Researcher: The target is an acyl carrier protein from Micrococcaceae: MDNNLTSFQLLQSLLIERMSIDSDEIIPKASLRDDLGMDSLDALELVAGLDEDLGIKLSEEHLANLYTVQDVVHYIDRARAGDI

The starting nanobody, numbered sequentially along its chain, is: QVQLQESGGGLVQAGGSLRLSCAASGNILRIKVVGWYRQAPGKERELVASIDRLGSTDYADSVKGRFTISRDNAKNTVYLQMNSLKPEDTAVYYCAAAKKRPPSGTRLREEDVAYWGQGTQVTVSS

In silico complex, binder last:
Amino acid sequence: MDNNLTSFQLLQSLLIERMSIDSDEIIPKASLRDDLGMDSLDALELVAGLDEDLGIKLSEEHLANLYTVQDVVHYIDRARAGDI
Amino acid sequence: QVQLQESGGGLVQAGGSLRLSCAASGNILRIKVVGWYRQAPGKERELVASIDRLGSTDYADSVKGRFTISRDNAKNTVYLQMNSLKPEDTAVYYCAAAKKRPPSGTRLREEDVAYWGQGTQVTVSS
Repeated sequence: MDNNLTSFQLLQSLLIERMSIDSDEIIPKASLRDDLGMDSLDALELVAGLDEDLGIKLSEEHLANLYTVQDVVHYIDRARAGDI
Repeated sequence: QVQLQESGGGLVQAGGSLRLSCAASGNILRIKVVGWYRQAPGKERELVASIDRLGSTDYADSVKGRFTISRDNAKNTVYLQMNSLKPEDTAVYYCAAAKKRPPSGTRLREEDVAYWGQGTQVTVSS
């Protein structure tokens, strides 16, 4: 396992591979809804991908309170650190 | 790698009806919005109607109440039911698909369309 990947890199791979989002659109300030075009079905896929690929549980309710790529990166950081 | 195939165009008298179909194939999971554009001779191409994959619809003012967009997810097909047709509805109608929902409170823009059909002619005679 490659333990040197950043939370951003892990999220980037997930967004590209599962949701077909272009890599140049994945920037920290990008809005999940308004910039990346994610709808509620994409939200479910993100939740599933975090669990299946990273072992990180994220309820759809909590995802609704995350607005940007950086917000999700921060959540992944906290989960990897054991803080949640 | 999405293909859009239109059908249902033709010649119809004013007051008549047509139903256009747009069948999508390929990597359709990337498609968030499907719409119909039309272009009449000498005019810019304009959005007629759109529907997102959650069922939310949008219509141009000129067709509201006469046209209905709908979809059949089992067939990956979007329909445009056109009733009370007028000569000014004469145009080439294009199916269009986008990989992103428009920003909140806005409608599908032509520059955000990722895939186009070949177009089908609708001619409304007086």

Modeller: All structures and binding effects here are computed, not measured.

Researcher: The first step makes R30K in the binder's CDR1 and R53Y in CDR2. What happens?

Modeller: Predicted affinity is lower. Neither the start nor the variant settles into a reliable pose, so contacts cannot explain it. The start remains the parent.

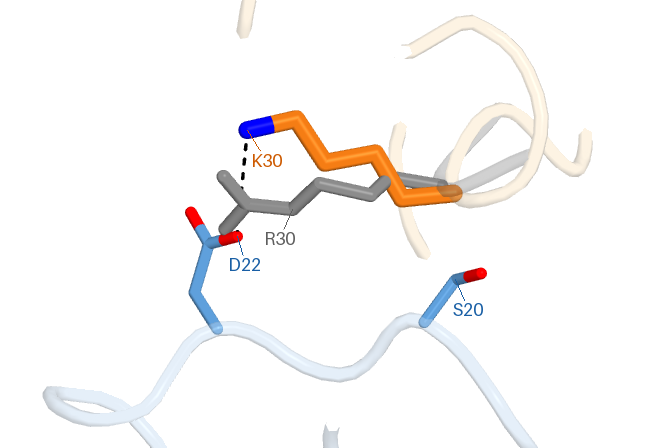
R30K near target S20 and D22, with the old binder laid onto the new pose; close-ups show old side chains gray, new ones orange and target residues blue. Only one of the repeated predictions is pictured each time, with dashes for its possible hydrogen bonds; the text counts only contacts that most of the models share.

Researcher: What about R30S with L54G in CDR2?

Modeller: The calculation disfavors the pair. Both replacements shorten a side chain, but the binder's placement is still too uncertain to say what is lost.

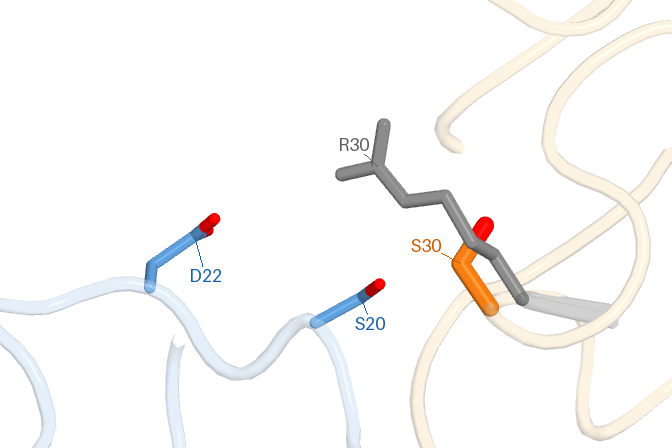
R30S with target S20 and D22.

Researcher: And K100R with S104I, both in CDR3?

Modeller: Computed binding goes down. One keeps a positive charge and the other adds a hydrophobic branch, but again there is no dependable structure to interpret.

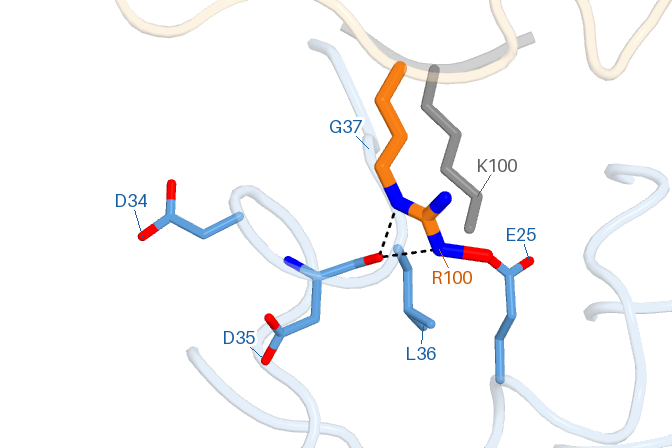
K100R with target E25, D34, D35, L36 and G37.

Researcher: Next are K32R in CDR1 and L54I.

Modeller: This variant is more likely to bind, by the model, and becomes the parent. A well-defined pose appears. Binder R32 forms a salt bridge with target D42 and a hydrogen bond to the backbone of M19, while binder I54 rests against target L41. Arginine's broad guanidinium group may join two partners more readily than lysine's single amine, though either replacement could drive the gain.

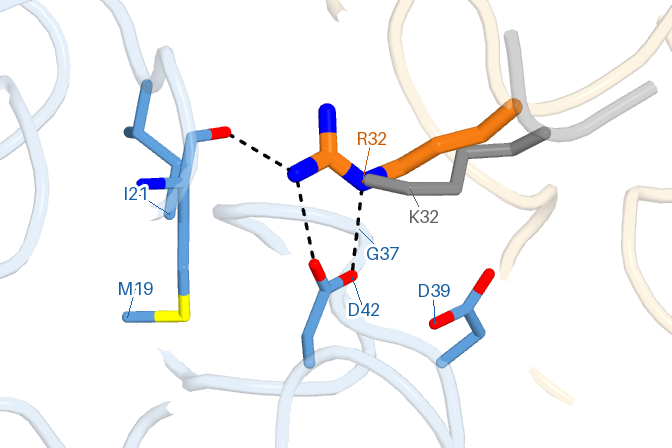
K32R with target M19, I21, G37, D39 and D42.

Researcher: From there, what do R32Q and S104K do?

Modeller: Predicted affinity is much lower, and the pose becomes uncertain. Glutamine lacks the charge to pair with target D42. Binder S104 hydrogen-bonds to target R33 and, through its backbone, to D34, so a lysine there might also be repelled by R33.

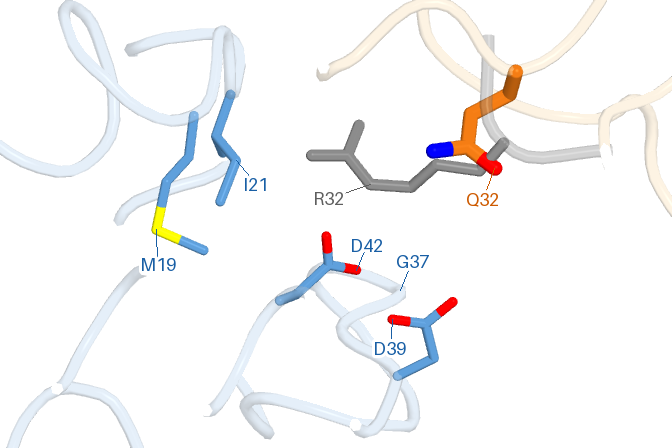
R32Q with target M19, I21, G37, D39 and D42.

Researcher: Suppose the step is R32K with R53Q.

Modeller: That is strongly disfavored by the calculation, and no reliable pose remains. In the parent, binder R53 forms salt bridges with target D39 and D42 and lies along L41. Glutamine cannot offset those acids, and lysine at 32 may not replace arginine's links to both M19 and D42.

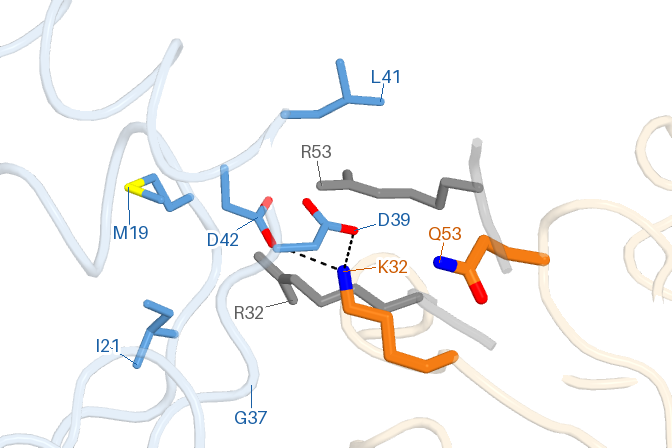
R32K and R53Q with target M19, I21, G37, D39, L41 and D42.

Researcher: How do D58N in CDR2 and R101F in CDR3 fare?

Modeller: Computed binding goes up, and both are carried forward. Binder R101 sits close to target R33, positive against positive. Phenylalanine keeps the packing with R33 and D39 and the backbone hydrogen bond with G37, plausibly without that repulsion. The gain comes despite binder P103 losing contact with target D34, and S104 losing its bonds to R33 and D34. Position 58 has no lasting contact either way, though removing an acid could help near this acidic target.

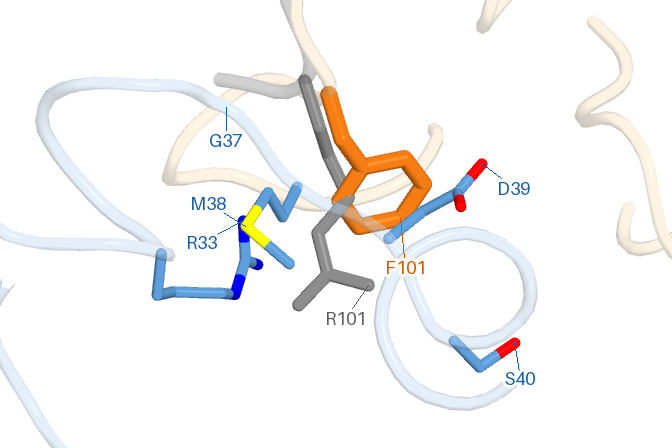
R101F with target R33, G37, M38, D39 and S40.

Researcher: What follows from N27H in CDR1 with I54M?

Modeller: Together they are predicted to be harmless, but bring no gain, so the parent stays. Histidine loses binder N27's hydrogen bond to target S20, and methionine touches target D39 and S40 instead of L41. Either both positions have some latitude or the effects cancel.

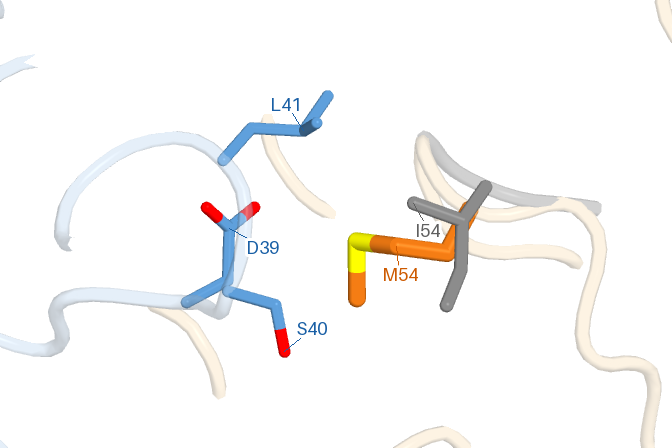
I54M with target D39, S40 and L41.

Researcher: And R32A with F101I?

Modeller: The binder is far less likely to bind, by the model, and its placement is unresolved. Alanine can make neither of R32's links to target M19 and D42. Isoleucine stays hydrophobic but lacks the flat ring that lies against target R33 and D39. Either loss could matter.

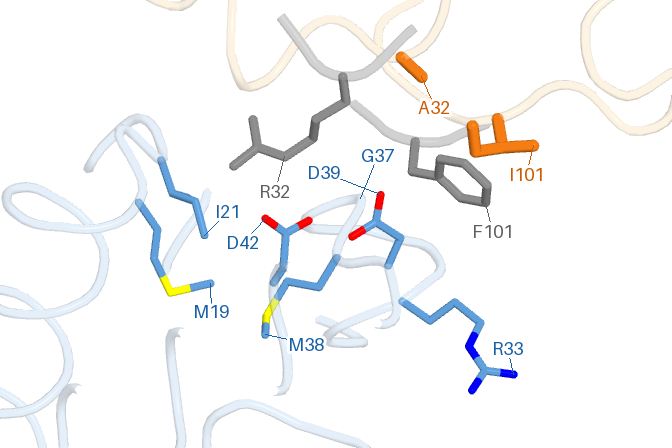
F101I and R32A with target M19, I21, R33, G37, M38, D39 and D42.

Researcher: What does the model make of I54L with F101D?

Modeller: Computed binding drops sharply, with no trustworthy pose. Aspartate might seem a partner for target R33, but it gives up the ring's packing and could bring a negative charge beside target D39. Leucine may also fit target L41 differently from isoleucine.

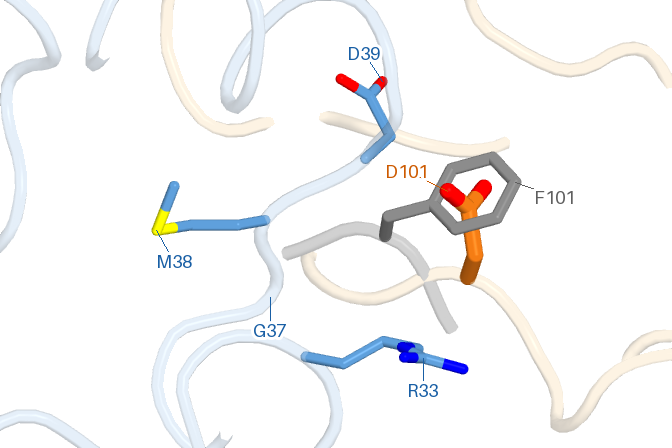
F101D with target R33, G37, M38 and D39.

Researcher: Now R30N, together with E111S in CDR3.

Modeller: The pair is favored by the calculation and gives the new parent. Binder position 30 trades a salt bridge with target D22 for a hydrogen bond to S20, so that bridge appears dispensable. Position 111 makes no steady contact before or after, but losing its negative charge may suit the acidic target. The two contributions cannot be separated.

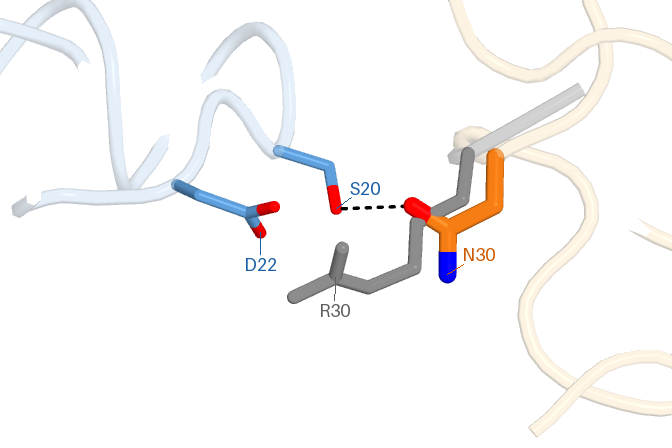
R30N with target S20 and D22.

Researcher: What if I54L comes with F101R?

Modeller: Predicted affinity is much lower. Leucine still touches target L41, while arginine again puts a positive charge near target R33. The backbone hydrogen bonds from binder residues 101 and 102 to R33 disappear, as does binder N27's bond to target S20, although binder S104 gains bonds to D34. Repulsion at 101 is the likelier explanation, but leucine may contribute.

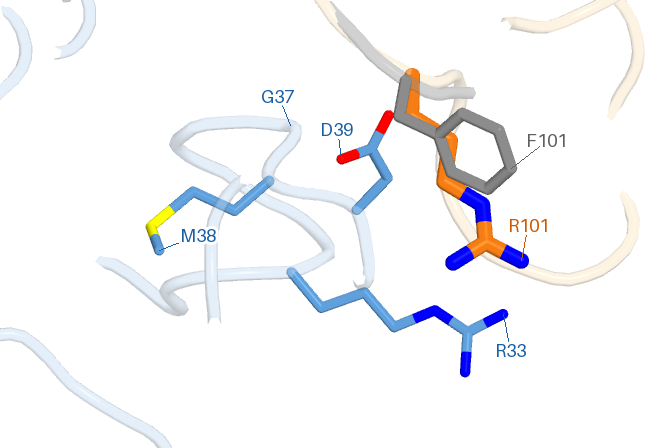
F101R with target R33, G37, M38 and D39.

Researcher: How about R32M with P103H in CDR3?

Modeller: This step is predicted to be very harmful, and the pose is no longer clear. Methionine is long but uncharged, and cannot reproduce R32's bonds to target M19 and D42. Binder P103 only grazes target R33, though proline may help hold the loop's shape.

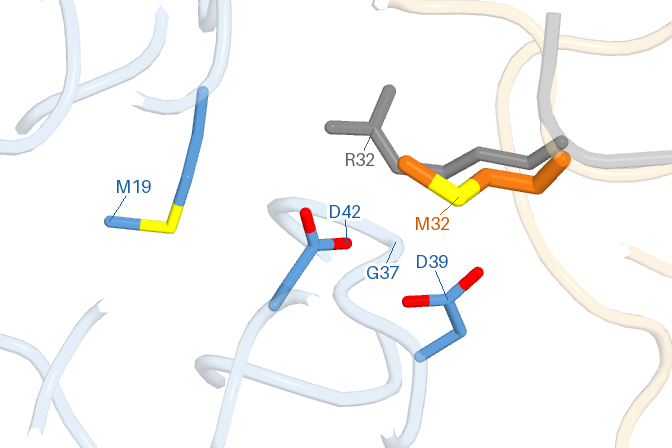
R32M with target M19, G37, D39 and D42, the variant laid onto the earlier design's pose.

Researcher: And N27S with R32G?

Modeller: The calculation strongly disfavors them, and the binder has no settled position. Glycine removes the side chain linking target M19 and D42. Binder N27's bond to target S20 was lost earlier without a net cost, so position 32 is the stronger suspect.

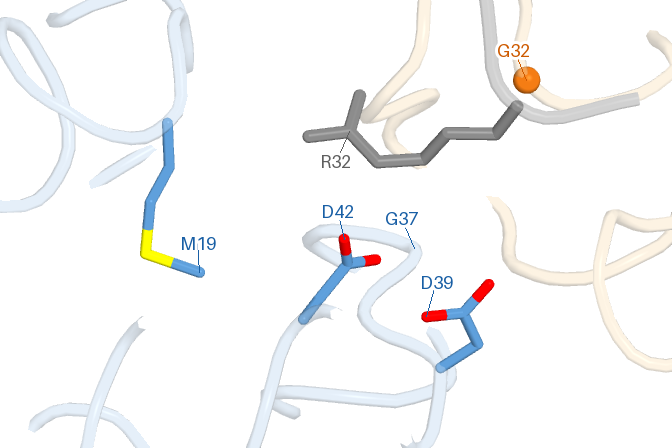
R32G with target M19, G37, D39 and D42.

Researcher: What happens with L29K and R32K, both in CDR1?

Modeller: Computed binding goes down steeply. Binder K32 keeps the salt bridge with target D42 and touches D39, but misses the M19 backbone. Binder K29 hydrogen-bonds to the backbone of target R18 in place of leucine's packing against S20, and N27 loses its bond to S20 too. This suggests that charge at 32 cannot by itself preserve the fit around M19 and S20, though L29K may share the blame.

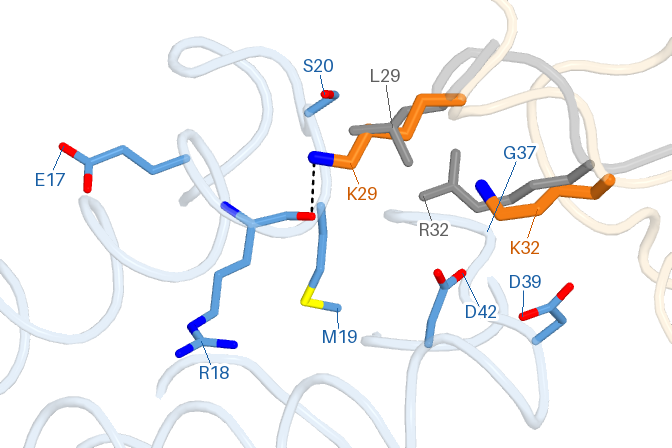
R32K and L29K with target E17, R18, M19, S20, G37, D39 and D42.

Researcher: And R53I with K100R?

Modeller: Predicted affinity is far lower, with no dependable pose. Isoleucine might still touch target L41, but cannot form R53's salt bridges with D39 and D42. Binder K100 pairs with target E25, hydrogen-bonds to the D35 backbone and lies against L36 and G37, a niche that bulkier arginine may fit poorly.

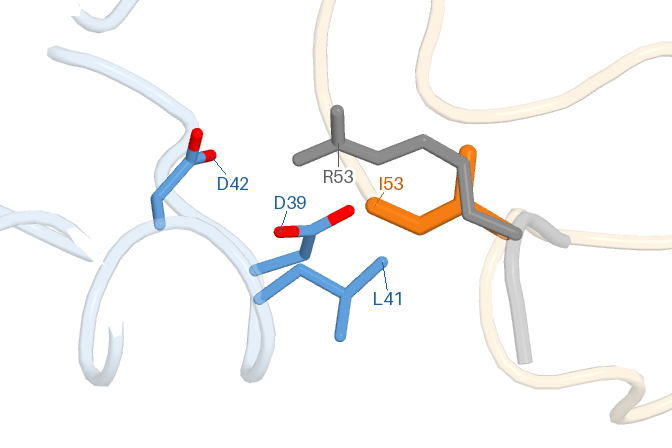
R53I with target D39, L41 and D42, the variant laid onto the earlier design's pose.

Researcher: Which design comes out best overall?

Modeller: The parent carrying R30N, K32R, L54I, D58N, R101F and E111S. It has a confidently modelled interface and much higher predicted affinity than the start: QVQLQESGGGLVQAGGSLRLSCAASGNILNIRVVGWYRQAPGKERELVASIDRIGSTNYADSVKGRFTISRDNAKNTVYLQMNSLKPEDTAVYYCAAAKKFPPSGTRLRESDVAYWGQGTQVTVSS

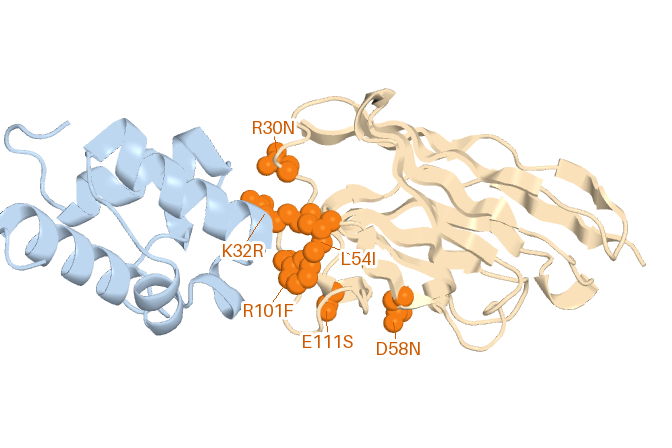
The final complex, with the target pale blue, the binder pale orange and side chains that differ from the start as orange spheres.

Researcher: So what does this target want from a binder?

Modeller: The predictions favor positive side chains placed against its acids. Binder R32 links target D42 to the M19 backbone, R53 pairs with D39 and D42, K99 reaches D22 and the S20 backbone, and K100 meets E25. Beside target R33 they favor an uncharged aromatic residue, binder F101, with the backbone of 101 and 102 bonding to R33 and that of 101 to G37. Binder I54 supplies hydrophobic contact with target L41, and neutral N27, L29 and N30 gather around S20.

They argue against either charge at binder position 101 and against replacing R32, even with lysine. Replacing R53 or K100 also fares poorly. Since every step pairs two replacements, these preferences for single positions remain inferences.